# Side-chain changes in a minibinder against a DUF6314 protein

The target was a DUF6314 domain-containing protein from Rhodobacterales.

Target sequence: MAHTVTLDDFTGVWTLERTIQHADGTGACFTGRAVWRPDPNGLAYHETGEMVLAEGARFLAERRYLWSADLSVWFDDGRFFHNVPPHGGTTAHWCDPDQYDGQYDFADWPAFRVTWRVRGPRKDYRMETLYRRADDFADAAARALG

Starting binder sequence: MAVVELDPRRGLIHAYMKDSPESYRITVRIEIKSPGLPTADEIRAALEDVQALVNLINGDFTDEDFERTLAELLR

The predicted pose of the binder on its target:
């Protein structure tokens, strides 16, 4: 049965693993942390981490969004991005001339997956991200056993 | 359009796509072997890595863009 989320379910520190695969066979992986922290307008989202290209080059990378109580997601410059479906499922964003098709999967909550497929005249890639809560659960579970 | 900036004290190149919906900001780490500014060869190598990543996820960082950006960073 799919999990139903509200904004407050995301509060805190998460790890993420992301793969990016371009149609021409090139790709990258990203590992890092995402933090949803309180903000006057909802939760401020900030991910930081390391992106590694298939040939081994490494980059520090970061992204920021604002998530609002109605599960709308906004770029840091105030433009609308997309809505998060509360039960999981599809979402989309049109940025002429590119189509962004997204999918949220909350079935394994608190772990969850987000997939984007991006298609346009010069873009054709897929991005898949797995989010898990940070080590606080592992520490809490170890303390409960001990 | 990629915007590329050098932070010589930290040995970093910062890149981001102006007006990009992906909102990625990329930091490329330069291994600076001497105190002070990185060498021209170190900057070129780092910018090659930036070009590869930008072309993978954000679009078109052409060889013309590369040479213009490199000239600005070496100024």
């Amino acid at each position: 049965m799919a999990h139903t989320v509200t904004l407050d379910d995301f509060t805190g520190v998460w790890t993420l693993e992301r793969t990016i695969q371009h149609a021409d066979g090139t790709g990258a992986c990203f590992t890092g942390r995402a933090v949803w922290r309180p903000d006057p307008n909802g939760l401020a989202y900030h991910e930081t981490g390391e992106m590694v290209l298939a040939e081994g080059a490494r980059f520090l990378a970061e992204r920021r969004y604002l998530w609002s109580a109605d599960l709308s997601v906004w770029f840091d410059d105030g433009r609308f991005f997309h809505n998060v479906p509360p039960h999981g499922g599809t979402t989309a964003h049109w940025c002429d001339p590119d189509q962004y098709d997204g999918q949220y999967d909350f079935a394994d909550w608190p772990a969850f997956r987000v997939t984007w497929r991006v298609r346009g005249p010069r873009k054709d890639y897929r991005m898949e991200t797995l989010y898990r809560r940070a080590d606080d659960f592992a520490d809490a579970a170890a303390r409960a056993l001990g | 359009m990629a915007v590329v900036e050098l932070d010589p004290r930290r040995g970093l190149i910062h890149a981001y796509m102006k007006d990009s919906p992906e909102s990625y900001r990329i930091t490329v780490r330069i291994e600076i072997k001497s105190p002070g500014l990185p060498t021209a060869d170190e900057i070129r190598a780092a910018l090659e890595d930036v070009q590869a990543l930008v072309n993978l996820i954000n679009g078109d960082f052409t060889d013309e863009d590369f040479e213009r950006t490199l000239a600005e960073l070496l100024r």

Every complex described here was modeled, and every binding outcome is a prediction from those models, not a measurement.

## Round 1: A52G

A52G removed a methyl group from the binder's helix. Summary for A52G: a predicted setback against the reference, meaning the best design so far, here the starting binder.

Neither design had a reliable pose on the target, so contacts could not explain the loss. Glycine generally destabilizes helices, which may have contributed.

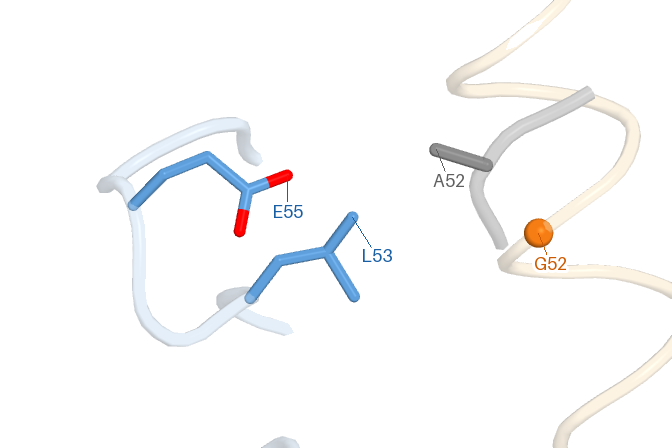
A52G with target Leu53 and Glu55, showing the old side chain in gray, the new one in orange and target residues in blue. Here and below, any dashes link polar atoms that lie close in one sampled model; the discussion ignores those that don't recur across predictions.

## Round 2: A52F

A52F put a large aromatic ring at the same helix position. Against the reference, it lost on predicted binding.

The binder's placement remained uncertain. With both a smaller and a larger residue faring worse, alanine may have offered a useful combination of compactness and helix preference.

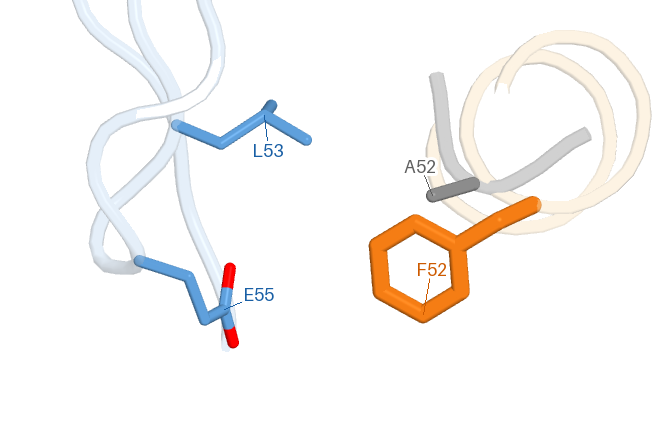
A52F with target Leu53 and Glu55.

## Round 3: I26K

I26K replaced a hydrophobic residue in the binder's third strand with a charged one. The verdict on I26K was reduced predicted binding.

There were no dependable contacts to compare. Isoleucine branches close to the backbone, a shape that suits strands, and lysine may have sacrificed both that preference and nonpolar packing.

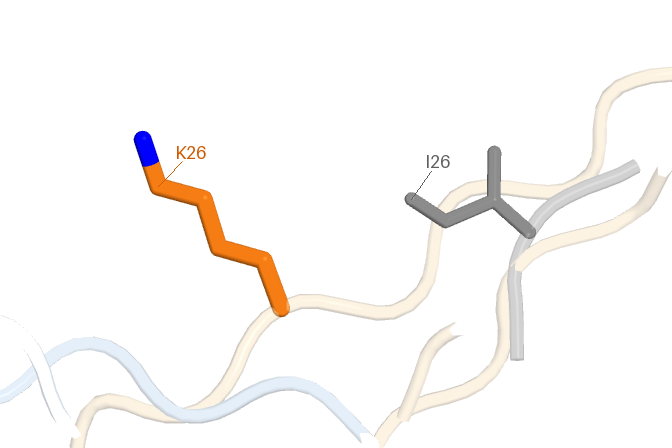
I26K, with the old binder laid onto the new pose and no target residue near enough to draw.

## Round 4: D49K

D49K turned a negative charge on the binder's helix into a positive one. In summary, it was a setback for predicted binding.

Lysine is also longer than aspartate, and without a trustworthy pose the effects of charge and size could not be separated.

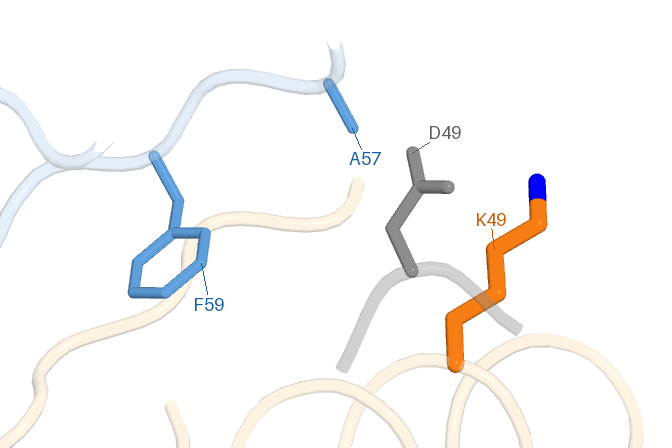
D49K with target Ala57 and Phe59.

## Round 5: S23L

S23L exchanged a small polar residue in a binder loop for a larger hydrophobic one. Against the reference, it was predicted to roughly tie on binding, and Ser23 stayed.

Neither version settled convincingly on the target. Extra nonpolar surface here was apparently not enough to anchor the loop.

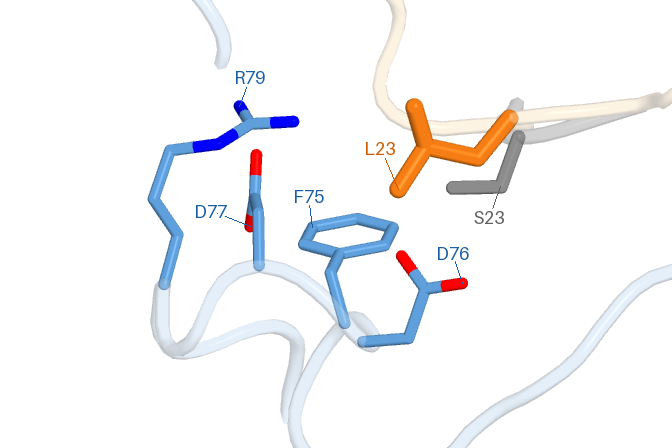
S23L with target Phe75, Asp76, Asp77 and Arg79.

## Round 6: I57V

I57V shortened a side chain on the binder's helix by one carbon. The verdict was weaker computed binding.

Valine offers less surface for packing, a possible cause, but the models were too uncertain to identify a lost contact.

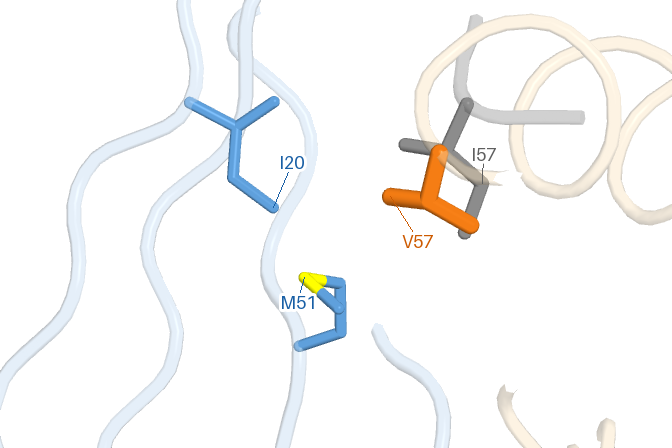
I57V with target Ile20 and Met51.

## Round 7: Y24R

Y24R swapped an aromatic residue in the binder's loop for a flexible, positively charged one. Summary for Y24R: a predicted setback.

Arginine can donate hydrogen bonds but cannot reproduce the shape of a phenol ring. That may have mattered, although neither pose was firm enough to show it.

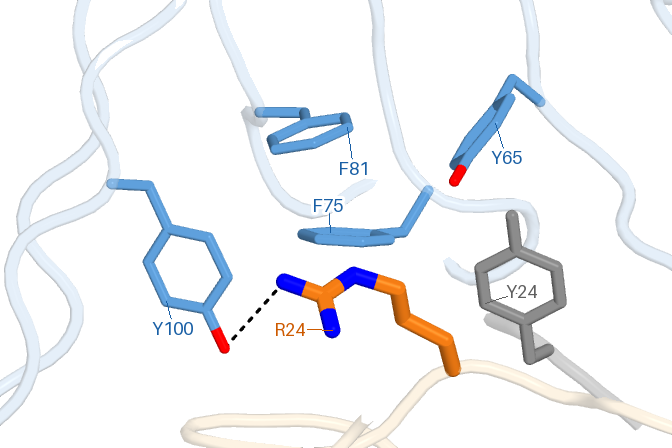
Y24R, with the old binder laid onto the new pose, beside target Tyr65, Phe75, Phe81 and Tyr100.

## Round 8: E22R, R25E and A52T

E22R and R25E reversed charges in the binder's loop and third strand, while A52T placed threonine in its helix. Against the reference, the combination lost on modeled binding.

No reliable interface emerged to explain why. Threonine's low helix preference was one candidate, but any of the three changes could have been responsible.

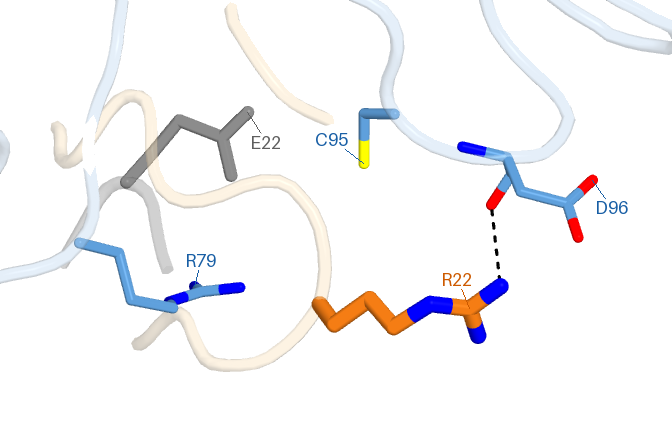
E22R, with the old binder laid onto the new pose, beside target Arg79, Cys95 and Asp96.

## Round 9: T27N

T27N traded one polar residue for another in the binder's third strand. The verdict on T27N was a drop in predicted binding.

Contacts again offered no guidance. Threonine favors extended strands more than asparagine does, so the cost may have been in backbone shape.

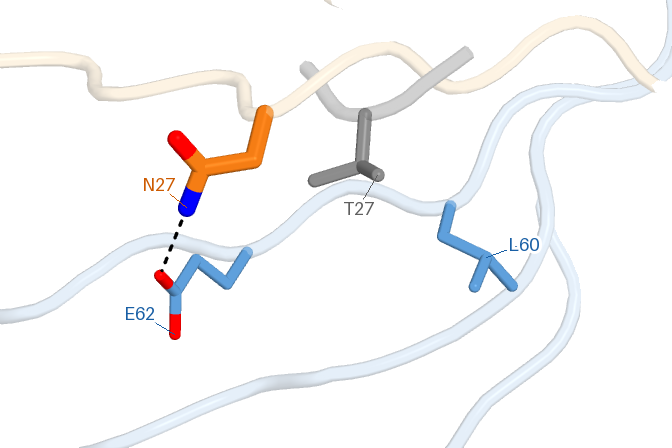
T27N with target Leu60 and Glu62.

## Round 10: N58E

N58E replaced a neutral amide on the binder's helix with a longer, negatively charged side chain. In summary, it was a large predicted improvement, and this design became the reference.

With Asn58 the binder had lacked a well-defined position. It now had one, with Glu58 just brushing target Arg122 and Lys123. Attraction to these positive residues may have helped orient the binder, since opposite charges interact without tight packing. Still, such light contact did not fully explain so large a gain.

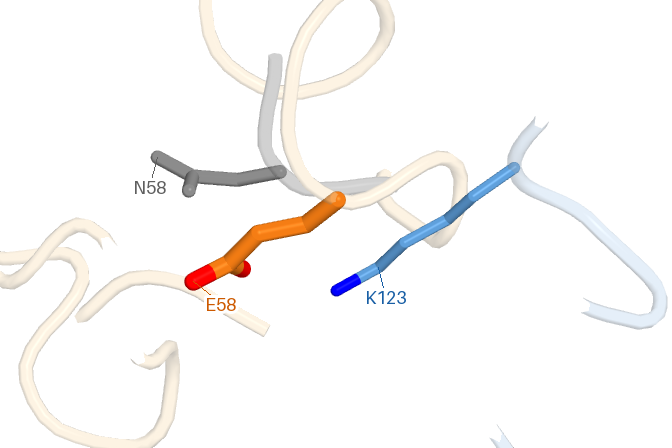
N58E with target Lys123.

## Round 11: V28K

V28K, made on top of N58E, introduced lysine into the binder's third strand. Against the reference, it won on predicted binding by a wide margin and was carried forward.

Val28 had rested against target Phe59. Lys28 kept that contact and added a hydrogen bond to the backbone of target Arg58. Both parts of lysine probably helped: its hydrocarbon stem can lie against an aromatic ring while its amino group reaches a backbone carbonyl.

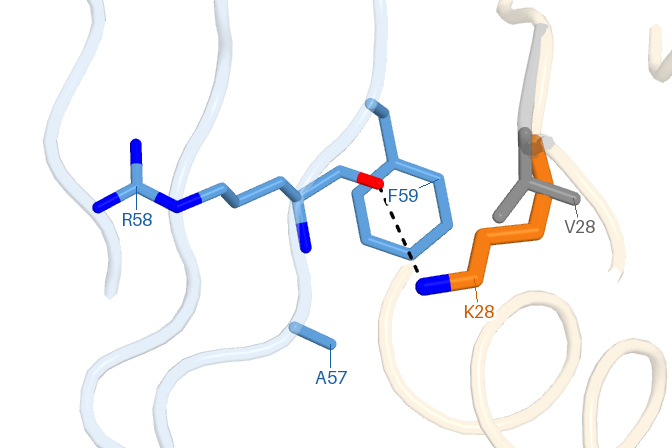
V28K with target Ala57, Arg58 and Phe59.

## Round 12: E5S, E22V and S23P

E5S altered the binder's first strand, and E22V and S23P altered its loop. The verdict on the trio was improved predicted binding, and all three joined the reference.

Position 5 had no persistent target contact before or after. Glu22 had hydrogen-bonded to target Tyr100 and Tyr125, and through its backbone to Tyr65. Val22 gave up those bonds, kept the contact with target Met127 and packed against Arg63. Ser23 had only grazed target Glu62, Arg63 and Phe75, whereas Pro23 sat against Tyr65.

Elsewhere, binder Tyr24 gained a hydrogen bond to target Glu47, the backbone of binder Ile57 gained one to target Tyr125, and binder Glu58 formed a salt bridge with target Lys123. A stiffer, less polar loop may have seated the whole binder better, though no single change could be credited.

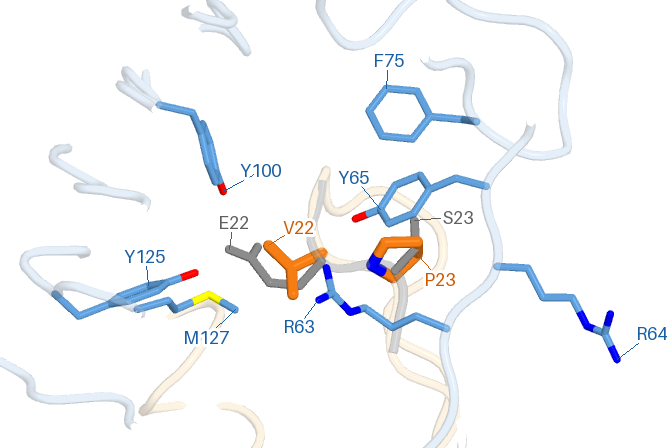
E22V and S23P with target residues including Arg63, Tyr65, Tyr100, Tyr125 and Met127.

## Round 13: P23E, R25A and E58A

P23E put an acid in the binder's loop, while R25A and E58A trimmed side chains on its third strand and helix. Summary for this set: a predicted setback, leaving the reference unchanged.

Glu23 exchanged proline's contact with target Tyr65 for packing against Phe75 and a salt bridge with Arg79, but lay near the negative Asp77. Ala25 preserved the backbone hydrogen bond with target Glu62. Ala58 lost the salt bridge to target Lys123, and the bond from binder Ile57 to target Tyr125 also disappeared. The new salt bridge apparently could not offset the combined costs.

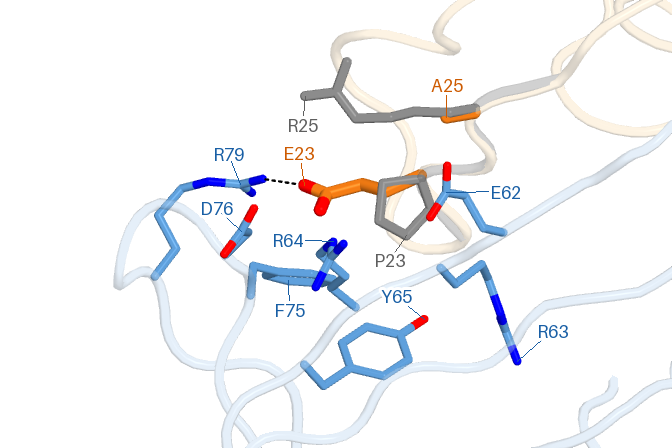
P23E and R25A with target residues including Glu62, Tyr65, Phe75 and Arg79.

## Round 14: P23D, D49I and I57L

P23D placed a shorter acid in the binder's loop, alongside D49I and I57L in its helix. Against the reference, the set was predicted to lose on binding and was not kept.

Asp23 lost the packing against target Tyr65 and approached the like-charged Asp76. Asp49 had touched target Ala57 and Phe59, but Ile49 retained only Phe59. Leu57 packed against target Ile20 and Tyr125 without the earlier backbone hydrogen bond.

Binder Val22 traded its packing against target Arg63 and Met127 for a backbone bond to Arg63, binder Tyr24 gained contact with target Glu62, and binder Lys28 lost its bond to target Arg58. Repulsion and a shifted loop were plausible causes, but the helix changes may have shared the blame.

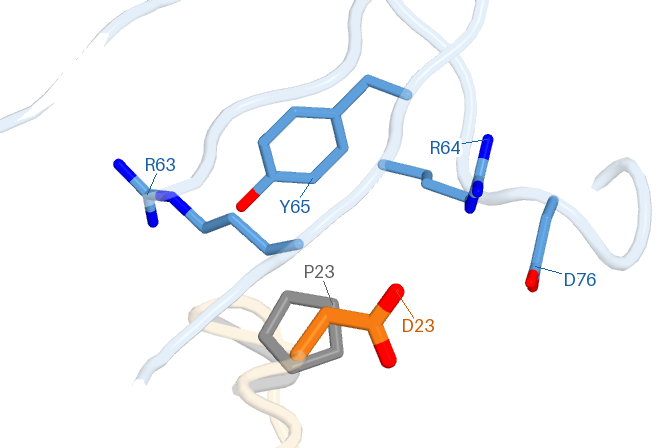
P23D with target Arg63, Arg64, Tyr65 and Asp76.

## Round 15: I57F

I57F introduced an aromatic ring on the binder's helix. The verdict was essentially unchanged predicted binding, so Ile57 stayed.

In place of the backbone hydrogen bond to target Tyr125, Phe57 lay against target Ile20, Met51 and Tyr125. Binder Tyr24 picked up contact with target Glu62, while binder Val22 lost its packing against Arg63 of the target. Gains and losses seemed to cancel, suggesting that the site had room for a ring without rewarding it.

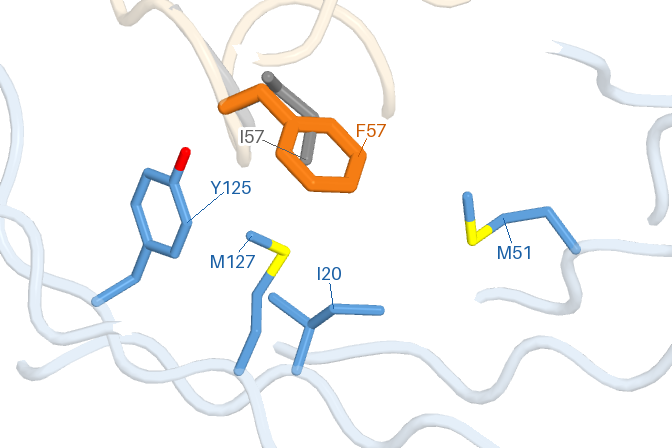
I57F with target Ile20, Met51, Tyr125 and Met127.

## Round 16: Y24G

Y24G removed an entire side chain from the binder's loop. In summary, it was a setback for computed binding, and Tyr24 was retained.

Tyr24 had hydrogen-bonded to target Arg18 and Glu47 while packing against Met51, Ala61 and Arg63. Gly24 made only a backbone hydrogen bond with target Glu62. Binder Pro21 gained a backbone bond to target Arg63 but left His93 and Cys95, and binder Pro23 left target Tyr65. Tyrosine therefore appeared both to grip the target and to position the neighboring prolines.

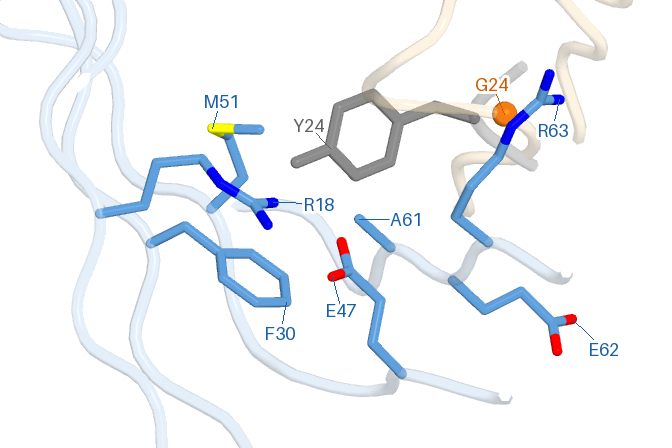
Y24G with target residues including Arg18, Glu47, Met51, Ala61, Glu62 and Arg63.

## The resulting design: E5S, E22V, S23P, V28K and N58E

The best design overall came from round 12. Its predicted binding was far better than that of the starting binder, and its interface was modeled with confidence.

Final binder sequence: MAVVSLDPRRGLIHAYMKDSPVPYRITKRIEIKSPGLPTADEIRAALEDVQALVNLIEGDFTDEDFERTLAELLR

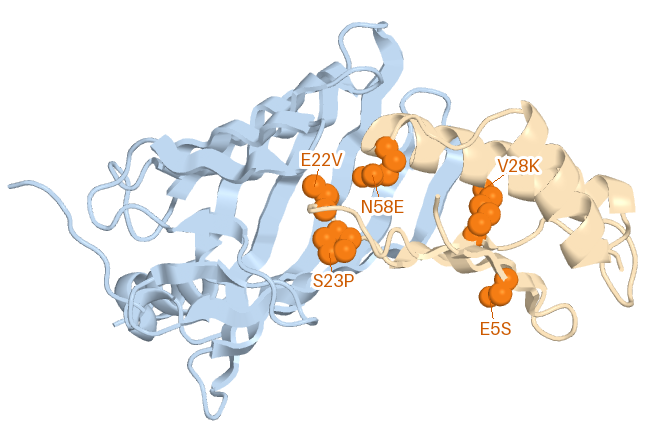
The whole final complex, with the target in pale blue, the binder in pale orange and side chains that differ from the start as orange spheres.

## What this target wants from a binder

On the binder's helix, the predictions favored glutamate at position 58, facing target Lys123, which gave one of the two large gains. In the final model, binder Leu53 covered target Met51, Leu53 and Phe59, and binder Leu56 lay against a patch including target Ile20 and His22, though neither leucine was varied. Position 57 accepted isoleucine or phenylalanine, suggesting a preference for a sizable hydrophobic residue. No tested replacement improved on binder Asp49 or Ala52.

In the binder's third strand, the predictions favored lysine at position 28, the other large gain, reaching both target Phe59 and the Arg58 backbone. Binder Arg25 and Thr27 paired backbone to backbone with target Glu62 and Leu60, while binder Ile26 met target Phe59 and Ala61. Strand-forming residues seemed to suit positions 26 and 27.

In the binder's loop, the models favored tyrosine at position 24, with a ring for packing and a hydroxyl for hydrogen bonds. It followed the compact, nonpolar Pro21, Val22 and Pro23, which lay against a largely aromatic surface around target Tyr65.

The predictions argued against glycine at binder position 24 and, less directly, against acids at 23, near target Asp76 and Asp77, which were tried only alongside other changes. In the starting binder, whose pose was uncertain, they also disfavored arginine at 24, lysine at 26 or 49, asparagine at 27, glycine or phenylalanine at 52, and valine at 57.